# Side-chain substitutions in a minibinder against a bacterial fatty acid desaturase

A surface rich in arginine and lysine poses an awkward problem for a binder. These flexible side chains have charged tips that are comfortable in water and hydrocarbon stems that invite packing. At this site on a bacterial fatty acid desaturase, they lay among aromatic rings and exposed backbone, so a 70-residue minibinder had to match both charge and shape. All structures and binding effects described here were computed, and none was measured.

Target sequence: MHTELARDERLRAFGREIDAIKKRVEGEMGDEDVRYVKRLRFVSRAAEVVGRVLIHVSFEPLGFGAGVLSLWLHKQLEATEIGHTALHGAYDKLPEAQRFHSERFSWATPIDEESWRYGHNGRHHGATNVAGRDADIHFGPVRLTERTPYHPRQRFQLPFTLLVLFPNFGFLMNLHFTGLNDLYFDNGQPGGLDFLPDRSKQSRRLAWKRALRKFVPYYAKEYVLFPLLAGPFFWKVMLGNWLAETLRDIYSAATIFCGHVGEHVKSYPHGHKAKGRGEWYAMQAEATNNYEVSWPVSVLCGGLDRQIEHHMFPKLPPQRLRQVAPEVRAACEKYGVQYHSASWGRVLADALRWIRRLSKDHGPLGATRAALQSMS

Starting binder: MSLYDEFYEILSGSEGDDEDVLQLFRAHVKRKGIKDQDFLDMLAEAKTIDEALHAIDEYWYKMLGEKDDQ

This is the structural model for those sequences.
Amino acid sequence: MHTELARDERLRAFGREIDAIKKRVEGEMGDEDVRYVKRLRFVSRAAEVVGRVLIHVSFEPLGFGAGVLSLWLHKQLEATEIGHTALHGAYDKLPEAQRFHSERFSWATPIDEESWRYGHNGRHHGATNVAGRDADIHFGPVRLTERTPYHPRQRFQLPFTLLVLFPNFGFLMNLHFTGLNDLYFDNGQPGGLDFLPDRSKQSRRLAWKRALRKFVPYYAKEYVLFPLLAGPFFWKVMLGNWLAETLRDIYSAATIFCGHVGEHVKSYPHGHKAKGRGEWYAMQAEATNNYEVSWPVSVLCGGLDRQIEHHMFPKLPPQRLRQVAPEVRAACEKYGVQYHSASWGRVLADALRWIRRLSKDHGPLGATRAALQSMS
Amino acid sequence: MSLYDEFYEILSGSEGDDEDVLQLFRAHVKRKGIKDQDFLDMLAEAKTIDEALHAIDEYWYKMLGEKDDQ
């Protein structure tokens, strides 16, 4: 009784402090943020033009490689710092940034924007790592928490993650958010559906329609239209575009998996509800990790190196997440809320080790117990 | 702003039980002017957070189906 009341009062005070940080920074948003995203879009477009030209005209490794890297820079910035941010609605209230409005932004990835906004913003961000609510605790055959039931196919999930999921991240995320994965994979809940209302023929048809309305124009542009402009050298342009896309997919998967997967990341049972905003903020910090990178690398990550701050403030753009991160960390430490941050390499290694541990059936919470024992 | 976003804003800000959250959300849906009777009925009958989320899922897929058919 006494300890629970003291905890509740402590977390209310934490929630008020985090809310105050949020309100202040939201009030500071304005012309600086508009100029930032517009300049970034200009850099992205310039990198696209340079990349596509070099891939088309170069017949030696240096020019072609520079083209691939320039096109990758474009694809990465559009995936993360620009596009992920826009789809979260970070610029929706800025009149001079309306081309980045969440409902109008065309994302230069194979992921359907509407499916992503409803599935990711609502389900994942609202109930991070809560079984039965957050669909992102598994991706097709990949099990990311013990709250997803074990299936023998998962003993191969680490090689699948590294060889299939990482290089094809955008494609597979579209299968996830459009609900196509619901048809084939168990989410650990009765009924087994993350996104689809049922398995009817109409629901299947709508899921496929939404997936294909993004897949067809995206892949036709990259692997038909641009290569055709190169005549007999179409295969060189296909390869260059594929290499740039594969780099974007691997980089993005490494960015996102480091934030949500590992032995330090807490998951919550079905039906879990925070008792107010302070506890909800504490859940966001405990369910995620940060990793330490330089500013230019953080831009390529889209500020997702700051997953704790991003999950507390999903509608803040990454330049503002970087600004408030020291204050958020100080508040977490002041009120005894877990704030985990380590090098990118360590966090990625921890994530992959966790995926490997979950490839075996340890029984209920057995992988968590084994991880805790290895830390001591 | 989607109905999921609005629901989770109410949910994360409430210290009350499931019924308190559901009452706040039902009032919000009424103020928003949503007229879909199947959704309103499912929401009125919901007793848990998960039942309200199911109602939102059904409404979302219904709206996506209508949009796709245009």
């Amino acid at each position: 009784m006494h300890t629970e009341l003291a905890r509740d009062e402590r977390l209310r005070a934490f929630g008020r402090e985090i809310d105050a940080i949020k309100k202040r920074v939201e009030g500071e948003m304005g012309d600086e943020d508009v100029r930032y995203v517009k300049r970034l879009r200009f850099v992205s477009r310039a990198a696209e033009v340079v990349g596509r030209v070099l891939i088309h005209v170069s017949f030696e490794p240096l020019g072609f490689g520079a083209g691939v890297l320039s096109l990758w820079l474009h694809k990465q910035l559009e995936a993360t710092e620009i596009g992920h941010t826009a789809l979260h609605g970070a610029y929706d209230k800025l009149p001079e940034a309306q081309r980045f409005h969440s409902e109008r932004f065309s994302w230069a990835t194979p992921i359907d924007e509407e499916s992503w906004r409803y599935g990711h913003n609502g389900r994942h961000h609202g109930a991070t790592n809560v079984a039965g609510r957050d669909a992102d605790i598994h991706f097709g055959p990949v099990r990311l928490t013990e709250r997803t039931p074990y299936h023998p196919r998962q003993r191969f999930q680490l090689p699948f993650t590294l060889l299939v999921l990482f290089p094809n991240f955008g494609f597979l995320m579209n299968l996830h958010f459009t609900g196509l994965n619901d048809l084939y994979f168990d989410n650990g809940q009765p009924g087994g559906l993350d996104f689809l209302p049922d398995r009817s023929k109409q629901s299947r048809r709508l899921a496929w329609k939404r997936a294909l309305r993004k897949f067809v124009p995206y892949y036709a542009k990259e692997y038909v239209l641009f290569p055709l402009l190169a005549g007999p050298f179409f295969w060189k342009v296909m390869l260059g575009n594929w290499l740039a896309e594969t780099l974007r997919d691997i980089y993005s998967a490494a960015t996102i998996f480091c934030g949500h997967v590992g032995e330090h990341v807490k998951s919550y049972p079905h039906g879990h509800k925070a008792k107010g905003r302070g506890e909800w903020y504490a859940m966001q910090a405990e369910a995620t990790n940060n990793y330490e990178v330089s500013w230019p690398v953080s831009v390529l990550c889209g500020g997702l190196d700051r997953q704790i701050e991003h999950h507390m403030f999903p509608k803040l753009p990454p330049q503002r997440l970087r600004q408030v991160a020291p204050e958020v960390r100080a508040a977490c430490e002041k009120y005894g809320v877990q704030y985990h941050s380590a090098s990118w390499g360590r966090v990625l290694a921890d994530a992959l080790r966790w995926i490997r541990r979950l490839s075996k059936d340890h029984g209920p919470l057995g992988a968590t117990r084994a991880a805790l024992q290895s830390m001591s | 702003m989607s109905l999921y976003d609005e629901f989770y804003e109410i949910l994360s800000g409430s210290e009350g039980d499931d019924e308190d959250v559901l009452q706040l959300f039902r009032a919000h849906v009424k103020r928003k002017g949503i007229k879909d009777q199947d959704f309103l009925d499912m929401l009125a009958e919901a007793k848990t957070i998960d039942e309200a989320l199911h109602a939102i899922d059904e409404y979302w897929y219904k709206m996506l189906g209508e949009k796709d058919d245009q």

## E9->K

In the binder's first helix, E9 formed a salt bridge with target R277. The lysine variant ranked worse than the start and could not be placed reliably on the target. Putting a positive charge beside arginine probably turned attraction into repulsion.

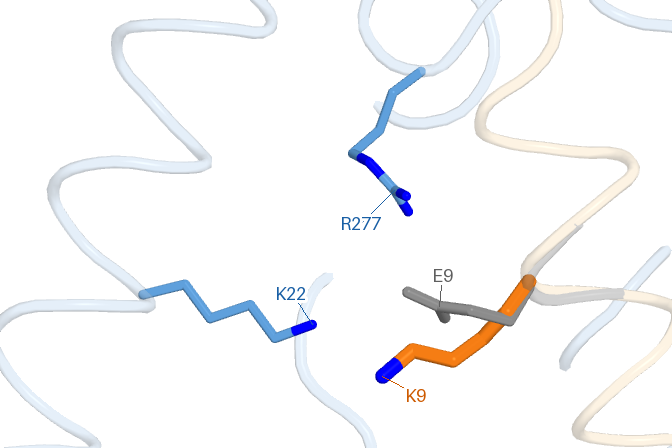
E9->K overlaid on the earlier pose near target K22 and R277, with the old side chain gray, the new one orange and target residues blue. Here and below, any dashes link polar atoms that lie close in one sampled model; the description keeps to bonds found in a majority of the models.

## E15->D and G16->Q

In the binder loop after helix 1, E15 paired with target R12, while the G16 backbone hydrogen-bonded to target K273. Substituting both was predicted to impair binding. No dependable pose emerged. Aspartate may have been too short, or glutamine may have restricted the loop, but the effects could not be separated.

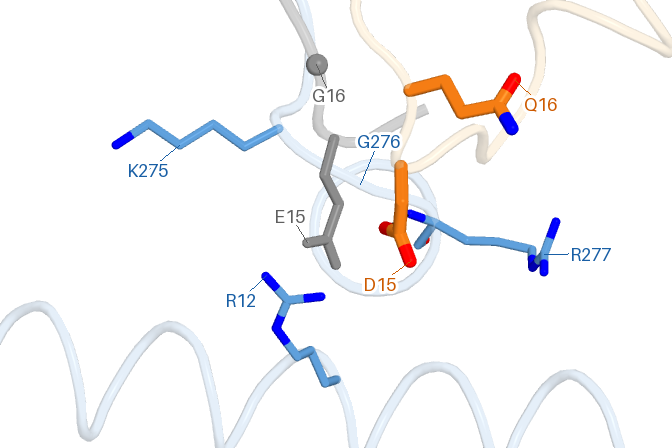
E15->D and G16->Q with target R12, K275, G276 and R277.

## W60->H and Y61->F

On binder helix 4, W60 rested against target Y118, and Y61 contacted target L196, P197 and R210, hydrogen-bonding to the last. The double substitution ranked worse, and its placement was uncertain. Either the smaller ring at 60 or the missing hydroxyl at 61 could have contributed.

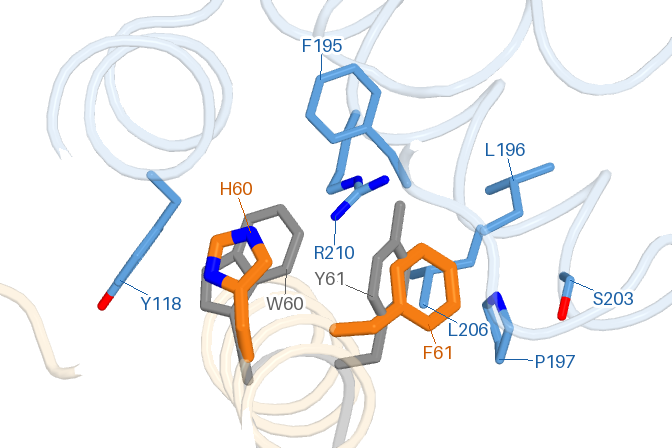
W60->H and Y61->F with target Y118, L196, P197 and R210.

## W60->I

This variant changed only W60, the partner of target Y118, to isoleucine. Computed binding went down, leaving the start as the running best. The model gave no trustworthy geometry, but a branched side chain plausibly covered less surface than the broad indole.

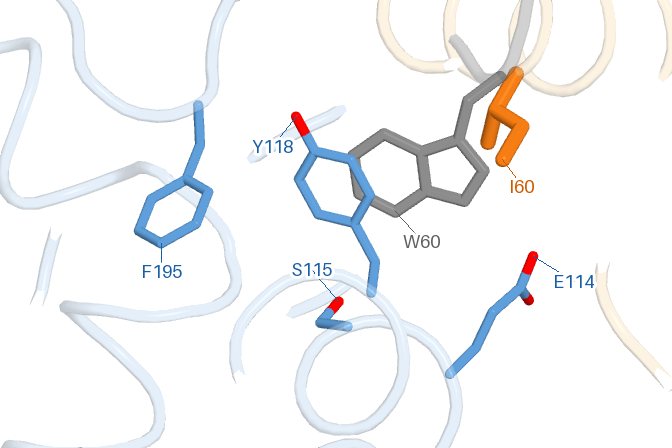
W60->I near target E114, S115, Y118 and F195.

## Y4->L

Y4, in binder helix 1, lay against target Y118, G122 and R123. With leucine there, the variant ranked far better and became the running best.

Leucine kept the same three neighbors, but contacts shifted elsewhere. Binder D5 gained a hydrogen bond to the target's G122 backbone, and binder D18 and D57 formed salt bridges with target K273 and R133, respectively. Binder L11, S14 and G16 lost contacts with K273. The smaller side chain may have fitted the target helix more comfortably, letting the binder settle differently.

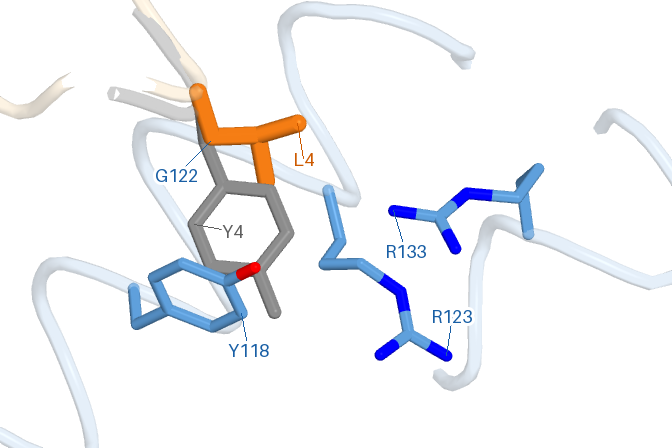
Y4->L with target Y118, G122, R123 and R133.

## W60->H

With L4 in place, histidine alone replaced W60, which still leaned on target Y118. The substitution was expected to reduce affinity and was dropped. Histidine still touched Y118, but the new D18 and D57 salt bridges disappeared and the earlier contacts with target K273 returned. As with isoleucine, the side chain may have been too small to stand in for tryptophan.

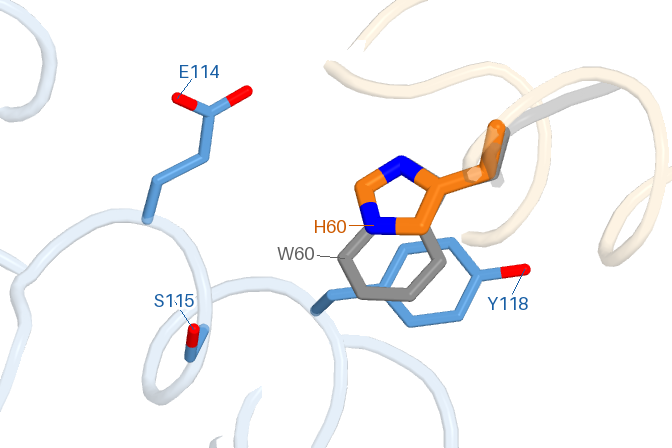
W60->H beside target E114, S115 and Y118.

## D5->E

Binder D5, in helix 1, hydrogen-bonded to the backbone of target G122. Lengthening it to glutamate was predicted to improve binding, and E5 was carried forward. It exchanged that bond for packing against target N121 and a salt bridge with K315. The extra methylene probably brought the same charge within better reach of the lysine.

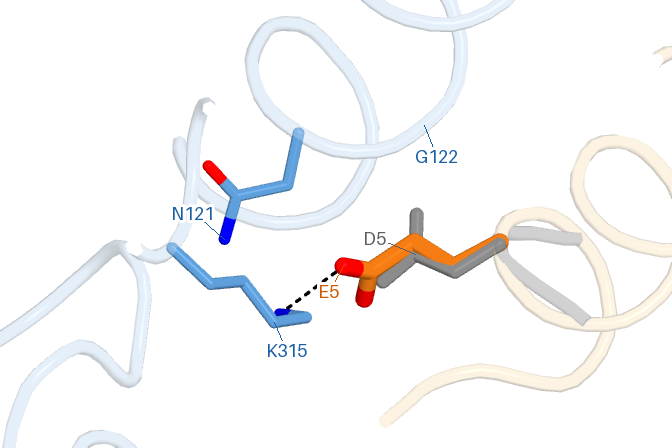
D5->E with target N121, G122 and K315.

## D69->R

At the end of binder helix 4, D69 formed a salt bridge with target R205. Reversing its charge left computed binding about the same, so D69 stayed. Arginine only grazed target Q202, and binder D68 lost a backbone hydrogen bond to target K209. An ion pair at a helix end, where fraying is common, may have contributed little.

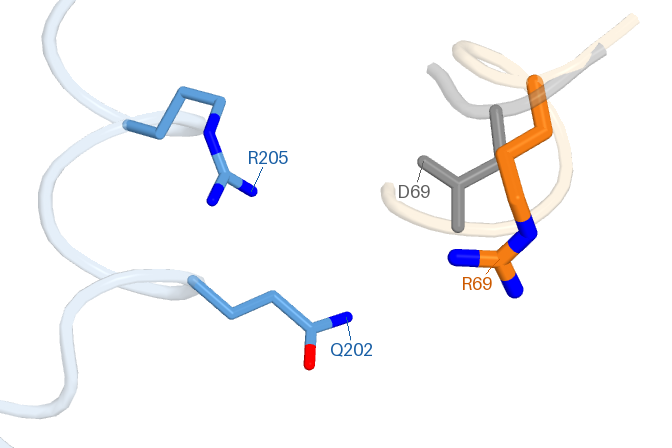
D69->R near target Q202 and R205.

## L11->Y and S12->N

Near the end of binder helix 1, L11 contacted target K273. S12 touched target W280 and hydrogen-bonded to R277, including a bond between their backbones. Together, the substitutions were expected to enhance affinity, and both joined the running best.

Y11 retained the K273 packing, added a backbone hydrogen bond to it and bonded to target R133. N12 stayed against W280 but hydrogen-bonded to the target's G126 backbone. Among other shifts, binder W60 gained contact with target S115, while binder E9 lost its bridge to R277. The new bonds may have outweighed the losses, though neither substitution could be credited alone.

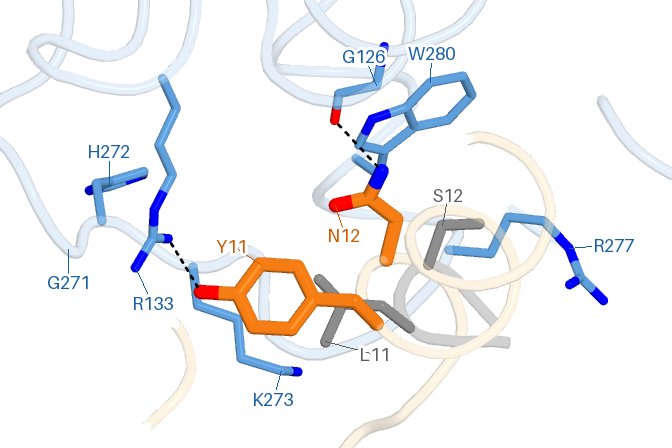
L11->Y and S12->N with target G126, R133, K273, R277 and W280.

## L53->D

L53, in binder helix 4, lay against target R133. The aspartate variant ranked worse than the running best. It gained a salt bridge with target R123 but gave up the R133 packing. That pairing probably failed to repay the lost nonpolar contact and the cost of stripping water from a carboxylate.

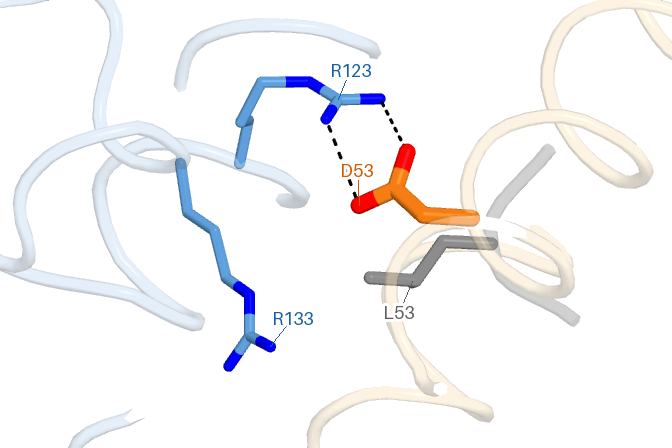
L53->D with target R123 and R133.

## Y61->W

Binder Y61 now contacted target L196, P197, S203 and L206 and hydrogen-bonded to the S203 backbone. Tryptophan made little difference to predicted binding and was not kept. It traded S203 for packing against target F195 and A207 and a bond to the F195 backbone, suggesting that this patch accommodated either ring.

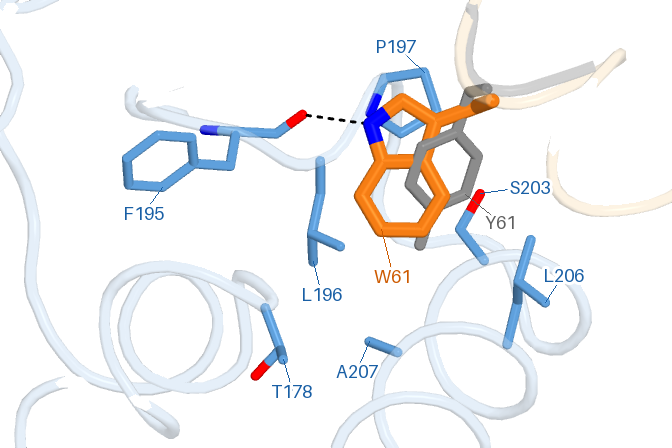
Y61->W among target F195, L196, P197, S203, L206 and A207.

## L53->I and D68->A

Along binder helix 4, L53 touched target R133, while D68 contacted target L206, made a backbone hydrogen bond with K209 and paired with R210 and R213. The double variant ranked about level with the running best, which stood. Both new residues made only glancing contacts. The lost interactions did not explain the unchanged ranking, although exposed salt bridges often add little.

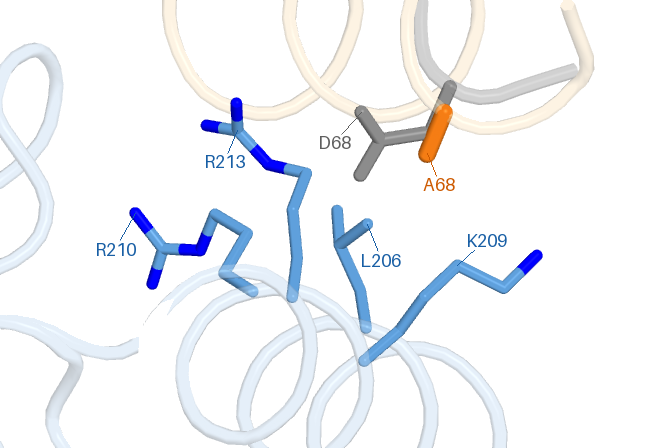
D68->A near target L206, K209, R210 and R213.

## E15->Y

Binder loop residue E15 lay along target R12 and formed a salt bridge with it. Computed binding fell with tyrosine. The ring touched target R12, K275 and G276, but broader packing apparently could not replace the charge pair.

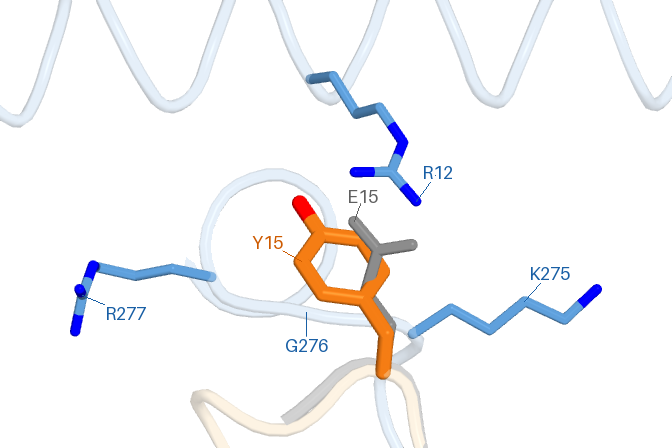
E15->Y with target R12, K275, G276 and R277.

## G65->Y

G65, in binder helix 4, only brushed target L206. Introducing tyrosine left expected affinity essentially unchanged, and glycine remained. The ring contacted target Q202 and L206 and hydrogen-bonded to S203, while binder Y61 reached target F195. However, binder W60 and L64 lost contact with target S115 and E114, respectively, so gains and losses may have canceled.

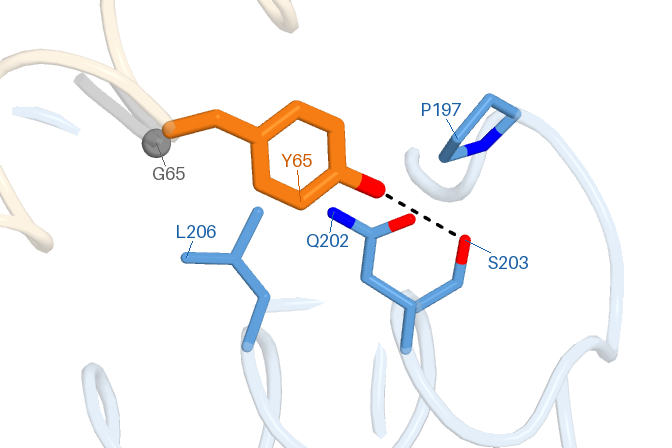
G65->Y beside target P197, Q202, S203 and L206.

## Y8->H

In binder helix 1, Y8 covered target G126 and A127. The histidine variant ranked about the same and was set aside. It kept the G126 contact and hydrogen-bonded to the target's G122 backbone, perhaps offsetting the reduced packing.

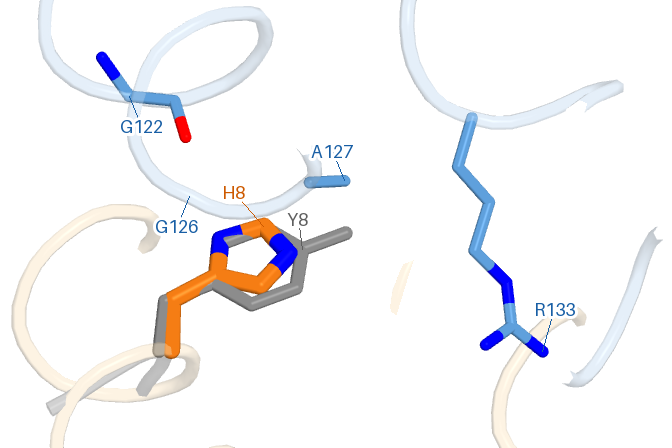
Y8->H with target G122, G126, A127 and R133.

## D50->W

D50, early in binder helix 4, formed a salt bridge with target R133 and a hydrogen bond with H270. Tryptophan was predicted to impair binding. It scarcely reached H270, and R133 lost its bond to binder Y11 while engaging binder Y8 and D57. The small acid had probably helped hold that arginine in a favorable position.

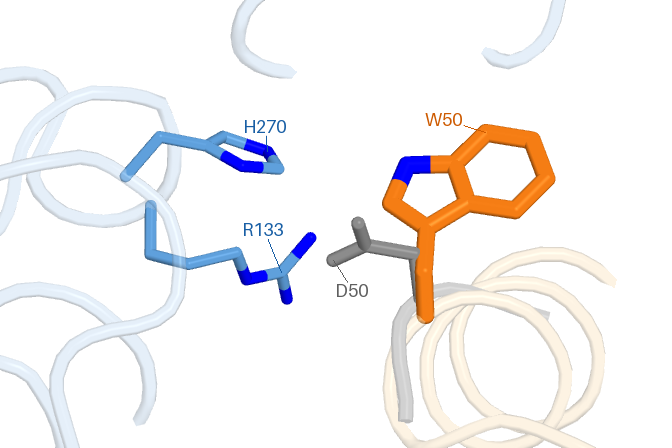
D50->W near target R133 and H270.

## Y4->L, D5->E, L11->Y and S12->N together

The overall best design carried these four substitutions, all in helix 1. It ranked far better than the start, and its interface was modeled with confidence.

Final binder: MSLLEEFYEIYNGSEGDDEDVLQLFRAHVKRKGIKDQDFLDMLAEAKTIDEALHAIDEYWYKMLGEKDDQ

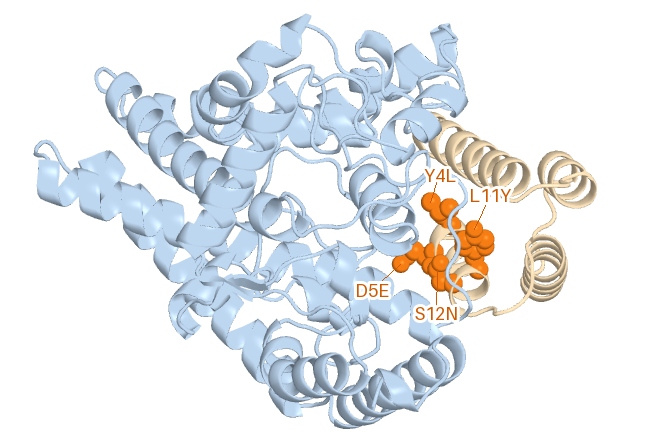
The final complex, with the target pale blue, the binder pale orange and side chains that differ from the start shown as orange spheres.

## What the predictions favored

Binder helices 1 and 4 and the loop after helix 1 carried the interface. On helix 1, the predictions strongly favored leucine over tyrosine at 4, against target Y118, G122 and R123. They also favored glutamate at 5, reaching target K315, and the pairing of tyrosine at 11 with asparagine at 12, hydrogen-bonding to target R133 and G126.

Elsewhere, they favored keeping glutamate at 15 for target R12, aspartate at 50 and an aliphatic side chain at 53 for target R133, and tryptophan at 60 for target Y118. The changes tried at binder positions 8, 61, 65, 68 and 69 brought no predicted gain.

The substitutions to avoid were lysine at 9, aromatic rings in place of the acids at 15 and 50, smaller side chains at 60, and aspartate at 53. Even on this positively charged surface, the predictions favored acids only at particular positions, with nonpolar packing preserved between them.